# Designing an antibody Fv against an oyster cystatin-A-like protein

This site on a cystatin-A-like protein from oysters (Ostreidae) posed a mixed chemical problem. Hydrophobic side chains, which favor burial, lay beside charged groups, which are costly to bury without polar partners. All structures and binding outcomes here were predicted from modeled complexes, not measured.

Target sequence: MVEVLQRDIKRKLPNGYYAGKPLPQFDAISFRTQVDFGMNYFIKVKTAPEMYIHVKIHRDRSHVARVRGVQVDKTLTEPIQAF

Starting antibody: VH: QVQLQESGPGLVKPSETLSLTCTVSGGSISNGQYYWGWIRQPPGKGLEWIGSINSSGRTYYNPSLKSRVTISVDTSKNQFSLKMNSMTAADTAVYYCAREDPSVISPLRPEFVFHFDYWGQGTLVTVSS VL: QSALTQPPSVSGAPGQRVAISCTGSSANIGGGNDVHWYQQLPRTAPKLLIYGNKNRPSGVPDRFSGSQSGTSASLVITGLQPEDEADYFCQSSELSLKADVFGTGTKVTVL

Predicted starting complex, target first:
Amino acid sequence: MVEVLQRDIKRKLPNGYYAGKPLPQFDAISFRTQVDFGMNYFIKVKTAPEMYIHVKIHRDRSHVARVRGVQVDKTLTEPIQAF
Amino acid sequence: QVQLQESGPGLVKPSETLSLTCTVSGGSISNGQYYWGWIRQPPGKGLEWIGSINSSGRTYYNPSLKSRVTISVDTSKNQFSLKMNSMTAADTAVYYCAREDPSVISPLRPEFVFHFDYWGQGTLVTVSS
Amino acid sequence: QSALTQPPSVSGAPGQRVAISCTGSSANIGGGNDVHWYQQLPRTAPKLLIYGNKNRPSGVPDRFSGSQSGTSASLVITGLQPEDEADYFCQSSELSLKADVFGTGTKVTVL
């Protein structure tokens, strides 16, 4: 899911994220779900060594997925919280 | 095994408010995975979804009924409730509570589909003067 | 737009095939929302029969099958049995209204 929406996720990153360089990786680490007439996914994504973001994706009941938000400056052990 | 049971009056006068409660056993409403719904069936007719609520109190209502329906949840009692104002003879029906459960169609694509898996027995509500 | 349309009744002899249509619109089934089917035996609550257009829960015989195309869905019962005499309801969602919607129901009679 994050691979398919990678372009949309990257567009929500702040300008100059990772000093404007291409990201070394884009790996989903863990996720949590929440029902919301469909499903919200809150996903921890590793973008570089020691660099993590949390991504909110909503998949509706017709199975269309959309990126709803990105939180930067997360840690590996930081719990995923709804946003 | 999850069980749902409706309770409330079987007779309501026109213009009065219906109040029903669904008690959940064998599972917890505070688990945020599910919606808890009310569905009704007039005698000899089809099913009509009234509305649903999750453990955080977020609700979705049938637009044609929304102006007179309130659904609430009490997680400490493991119950959810229906209030429907301004009852008329057209509201005579069997009222069901049910759990709306997400299922995954494929383990390779975790796409959830939402369906009503557990239903209460139903309670007949008659609106009569 | 508050209900999916089903024929009021269908009938068949034991061993025969019957089909039940569920007609919606672009706002529900035609928008890609899944269709579910429920069986309601006399004086009982509905029970899930088919979910996600075509998937059978554990314990549902393979003589029940579902399909979806365009704005409509179909439930097919092959090898009709006397115990299949029941009411059958389809159900889908309407995204713009954030609402569940049920079909009008079909009574299956076994002759």

Numbering is sequential along each chain. Antibody residues are labeled heavy or light, and unlabeled residues belong to the target.

In the starting model, heavy-chain aromatic rings covered the target's V35, M39 and Y41, on strands, and F37, in a loop. Acidic antibody residues paired with R59 and R61, while heavy R58 paired with D36. This design was the first lead, and each trial was built on and compared with the current lead.

1. The light N33R mutation was predicted to hurt binding severely. In CDR-L1, the asparagine had only grazed R61 and S62, and the variant could not be placed reliably on the target. A long, positive side chain may have been crowded or repelled by R61. The starting design remained the current lead.

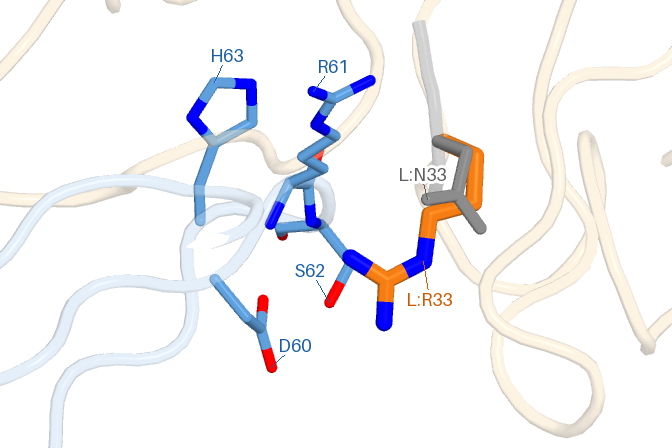
Light N33R is overlaid on the earlier pose near R61 and S62, with the old side chain gray, the new one orange and target residues blue. In every panel, a dashed line is a polar contact in that particular model; the discussion ignores those that don't recur across predictions.

2. Under heavy F114Y and light G32S, predicted affinity fell sharply, and neither was kept. Heavy F114 in CDR-H3 had nestled against V35, G38 and R61, while light G32 in CDR-L1 skimmed R61, S62 and H63. No dependable pose emerged. Either added hydroxyl might have lacked room, but their effects were not separated.

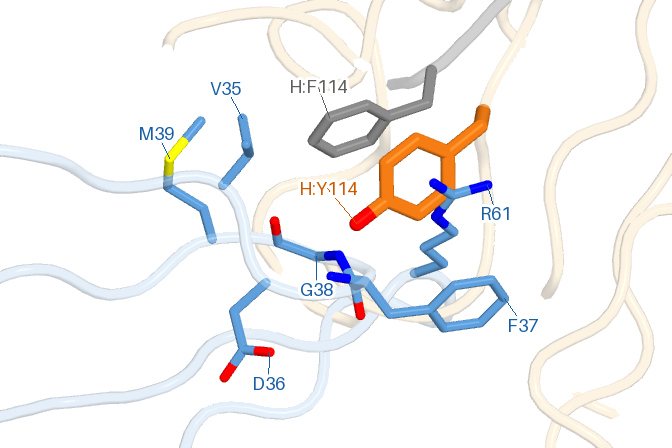
Heavy F114Y is overlaid on the earlier pose among V35, G38, M39 and R61.

3. Of the current lead and the heavy E100W variant, the better predicted binder was the lead, by far. The CDR-H3 glutamate had formed a salt bridge with R61, whereas the variant's contacts were uncertain. Tryptophan removed a charge and added a large ring, whose bulk plausibly did not fit. It was discarded.

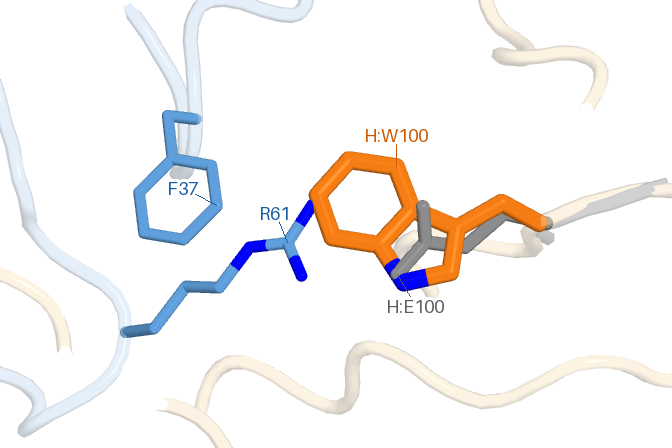
Heavy E100W is overlaid on the earlier pose beside F37 and R61.

4. Together, heavy Q33V, heavy F112I and light D34H pushed predicted binding steeply downward and were dropped. Heavy Q33 in CDR-H1 had brushed V35, heavy F112 in CDR-H3 had covered M39 and Y41, and light D34 in CDR-L1 had hydrogen-bonded to H63. Losing the aromatic packing or the hydrogen bond could have mattered, but the variant gave no trustworthy pose and no mutation could be singled out.

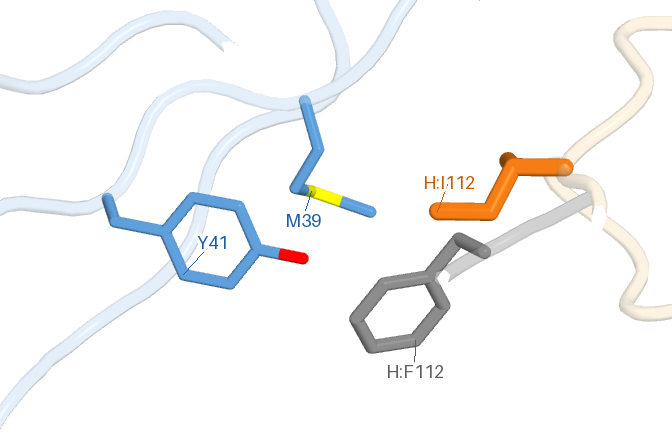
Heavy F112I is shown with M39 and Y41.

5. The predicted verdict on light L95V with light K98M was much weaker binding, so the current lead stood. Both original CDR-L3 residues had rested against F37, and the leucine also met D60. A shorter valine might not have reached these partners, although the new geometry was unresolved and either mutation could have contributed.

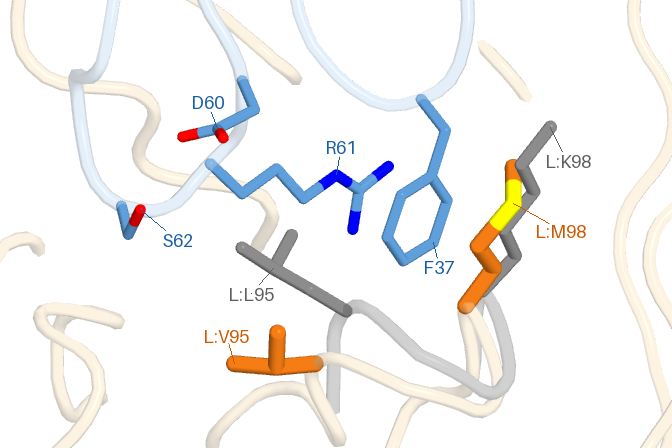
Light L95V and light K98M are overlaid on the earlier pose near F37 and D60.

6. The light D100S mutation badly hurt computed binding and was not kept. This CDR-L3 aspartate had formed a salt bridge with R61, which neutral serine could not reproduce. Although the variant's placement was unclear, the result suggested that R61 needed a negative charge at this position.

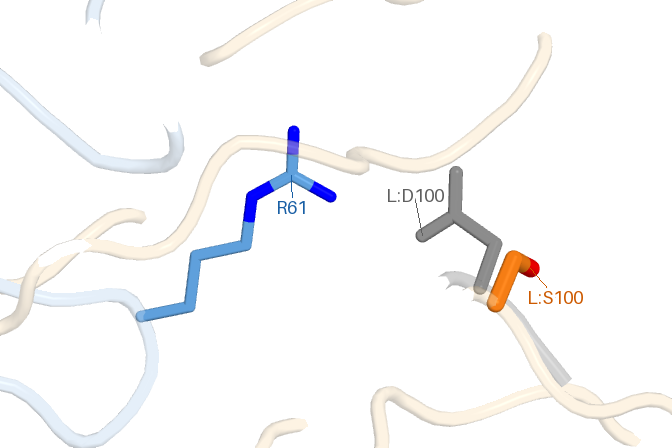
Light D100S is overlaid on the earlier pose beside R61.

7. Under heavy P102D, predicted affinity went down, leaving the current lead in place. The CDR-H3 proline had lain against M39, and the aspartate's contacts could not be established. Putting a charge beside methionine, or loosening a backbone that proline had restrained, may have caused the loss.

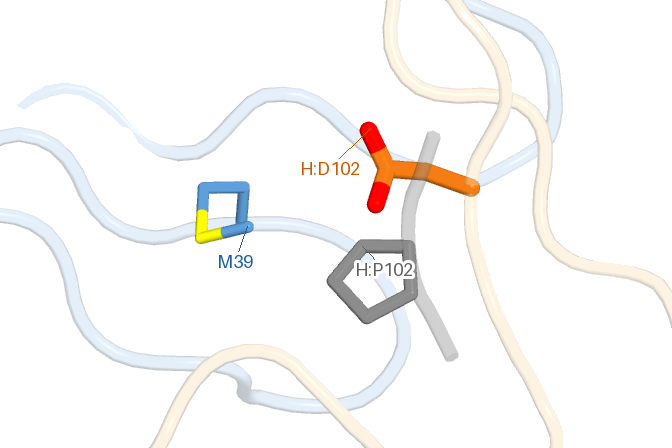
Heavy P102D is shown with M39.

8. Between the current lead and a variant carrying heavy G32N, heavy Y35L and heavy E111D, the better predicted binder was the variant. In CDR-H1, where glycine had scarcely reached V35, heavy N32 packed against Q34 and made a backbone-to-backbone hydrogen bond with V35. Heavy L35 preserved the tyrosine's contact with V35. In CDR-H3, the shorter heavy D111 lost the glutamate's salt bridge to R59 and contact with H63. Elsewhere, light S93 gained contact with F37. The backbone pairing may have outweighed the losses, though no mutation was tested alone. All three were carried forward.

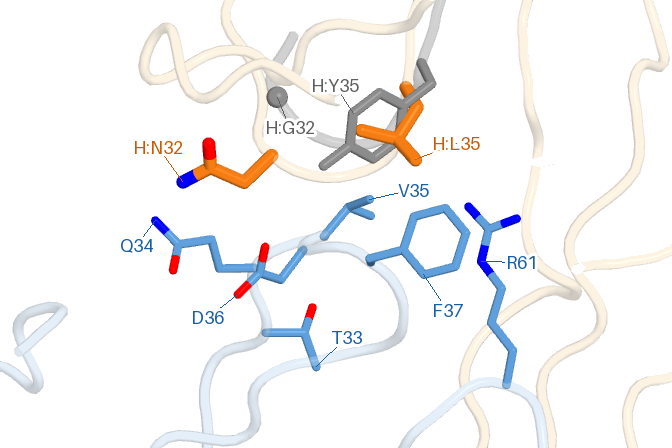
Heavy Y35L and heavy G32N are shown with Q34, V35 and neighboring target residues.

9. Heavy R109D and heavy P110L pushed predicted binding upward, and both joined the current lead. In CDR-H3, the arginine had lacked a stable partner, and the proline by then only brushed Y41. Afterward, heavy D109 made a backbone hydrogen bond to R59, while heavy L110 packed against F31 and made backbone hydrogen bonds to Y41 and R59. Heavy D111 gained a hydrogen bond to H63, though light L95 left F37. A freer backbone and less positive charge near R59 plausibly let the loop settle.

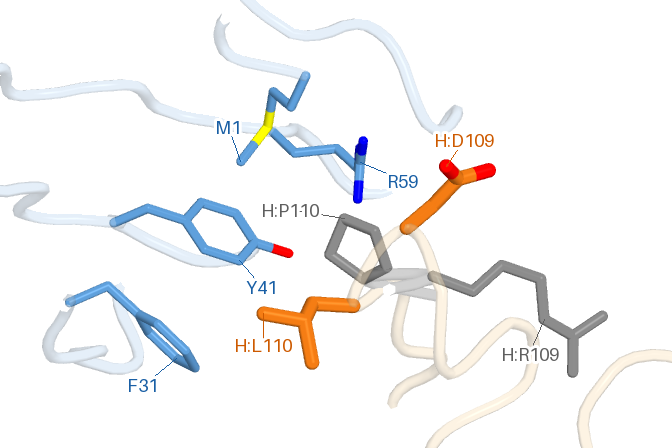
Heavy P110L and heavy R109D are shown with F31, Y41 and R59.

10. For light D34S, the predicted verdict was weaker binding, so aspartate stayed. Serine lost both the hydrogen bond and the packing with H63. Heavy F112 gained contacts with G38, R59 and H63, but heavy R58 lost its salt bridge to D36, heavy L110 left F31, and heavy D111 stopped packing against R59. Light D34 thus appeared to help position the wider interface.

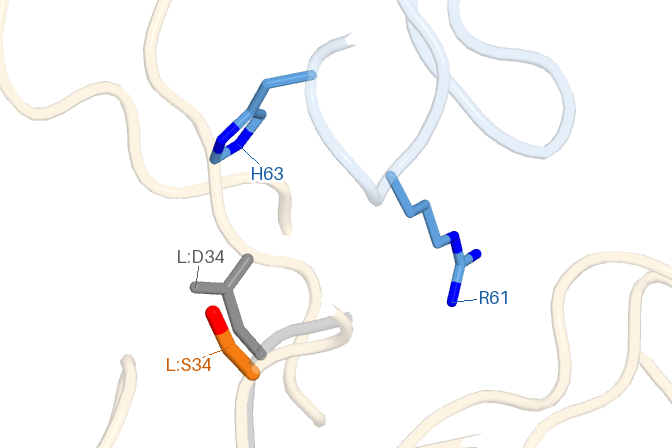
Light D34S is shown with R61 and H63.

11. The light D34T mutation hurt predicted binding and was set aside. Threonine also failed to hold H63. Heavy F112 again gained contacts, while heavy L110 left F31 and heavy D111 lost its R59 packing and H63 hydrogen bond. A small hydroxyl side chain seemed a poor substitute for the carboxylate.

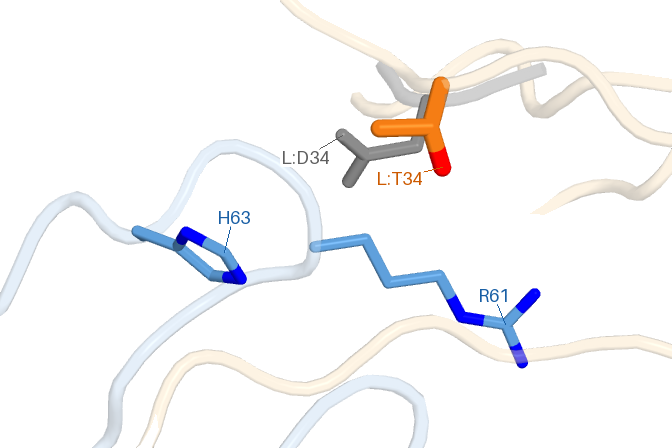
Light D34T is shown with R61 and H63.

12. Under heavy L35F and light D34G, modeled affinity dropped greatly, and the current lead was retained. The leucine had touched V35 and the aspartate H63, but the variant found no convincing pose. Earlier results made the missing aspartate a reasonable suspect, without clearing the phenylalanine.

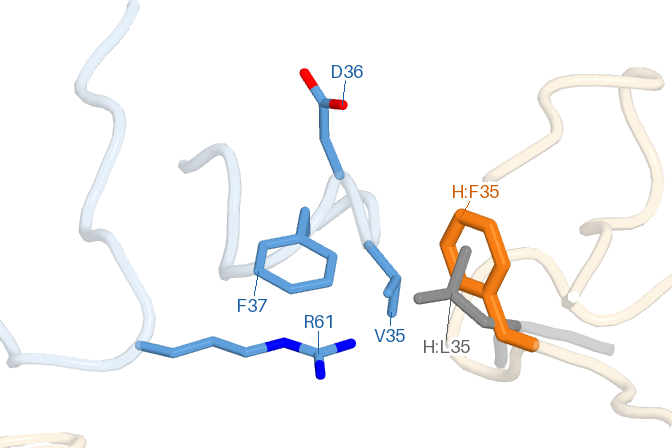
Heavy L35F is shown with V35, D36, F37 and R61.

13. Of the current lead and the variant with heavy E100N and light K98M, neither was predicted to bind clearly better, so the lead stayed. Asparagine replaced the salt bridge to R61 with a hydrogen bond, methionine maintained lysine's packing against F37, and light L95 regained F37. Neither original charge seemed essential here. This pointed toward bulk in trial 3 and light L95V in trial 5, although the background had changed and the paired mutations could have offset each other.

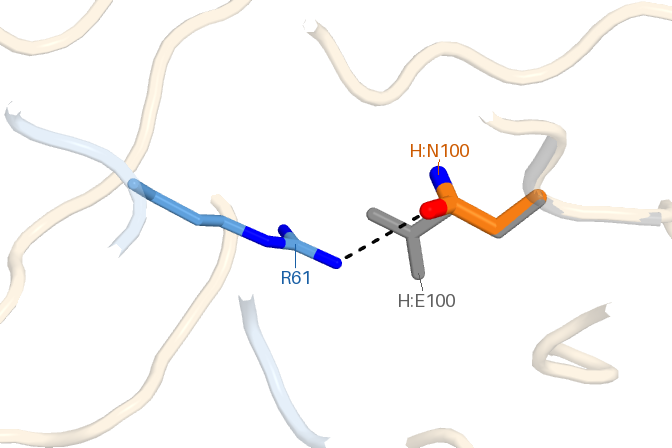
Heavy E100N is shown with R61.

14. Heavy D109L, heavy L110P and heavy D111T pushed predicted binding downward and were not adopted. Heavy L109 traded the backbone hydrogen bond to R59 for packing against M1 and Y41. Heavy P110 kept the bond to Y41 but lost F31 and R59. Heavy T111 still touched H63, without hydrogen-bonding to it, and held R59 by a hydrogen bond instead of a salt bridge. The new hydrophobic contacts apparently did not repay a looser grip on R59.

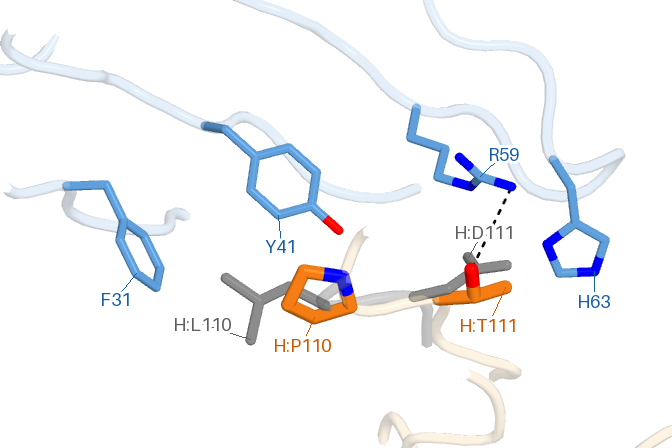
Heavy D111T and heavy L110P are shown with F31, Y41, R59 and H63.

15. The predicted verdict on heavy D101S was improved binding, and the variant became the current lead. Neither residue at this CDR-H3 position made lasting contact with the target, so direct contacts did not explain the gain. Heavy Q33, however, formed new hydrogen bonds with T33, including to its backbone, suggesting an indirect effect on loop arrangement.

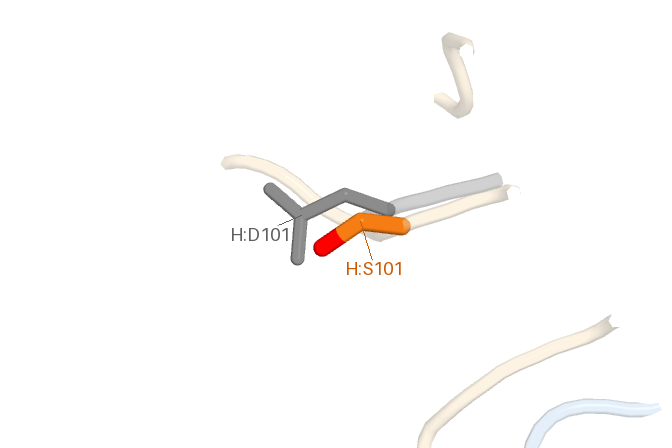
Heavy D101S is shown with no target residue close enough to draw.

The best design combined heavy G32N, Y35L, D101S, R109D, P110L and E111D with an unchanged light chain. It was predicted to bind far better than the start, with moderate confidence in its modeled interface.

Final antibody: VH: QVQLQESGPGLVKPSETLSLTCTVSGGSISNNQYLWGWIRQPPGKGLEWIGSINSSGRTYYNPSLKSRVTISVDTSKNQFSLKMNSMTAADTAVYYCARESPSVISPLDLDFVFHFDYWGQGTLVTVSS VL: QSALTQPPSVSGAPGQRVAISCTGSSANIGGGNDVHWYQQLPRTAPKLLIYGNKNRPSGVPDRFSGSQSGTSASLVITGLQPEDEADYFCQSSELSLKADVFGTGTKVTVL

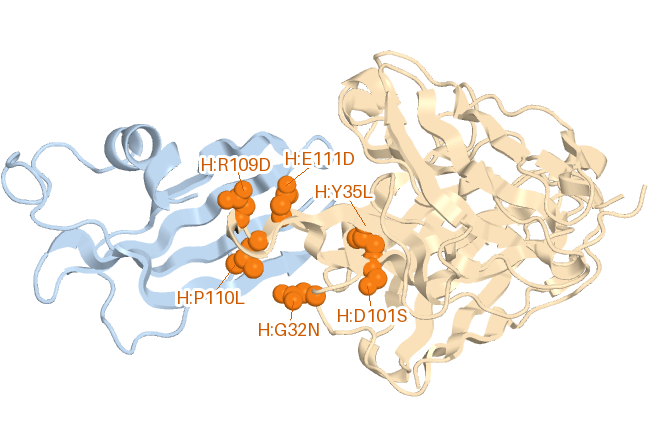
The final complex is shown with the target pale blue, the antibody pale orange and the mutated side chains as orange spheres.

Overall, the predictions favored complementary partners for the target's polar residues: light D100 for R61, light D34 for H63, heavy D111 for R59 and H63, and heavy R58 for D36. Heavy position 100 suited a modestly sized polar partner for R61. Hydrophobic coverage came from heavy L35, P102, F112 and F114 over the target's V35, M39 and Y41, from heavy L110 against F31, and from heavy Y60 and light K98 around F37.

The favored designs also made backbone hydrogen bonds through heavy N32, D109 and L110, and did better with serine than aspartate at heavy position 101. The predictions argued against adding bulk or positive charge near R61, placing an acid against M39, replacing light D34 or light D100, and trading the polar network around R59 for hydrophobic contact.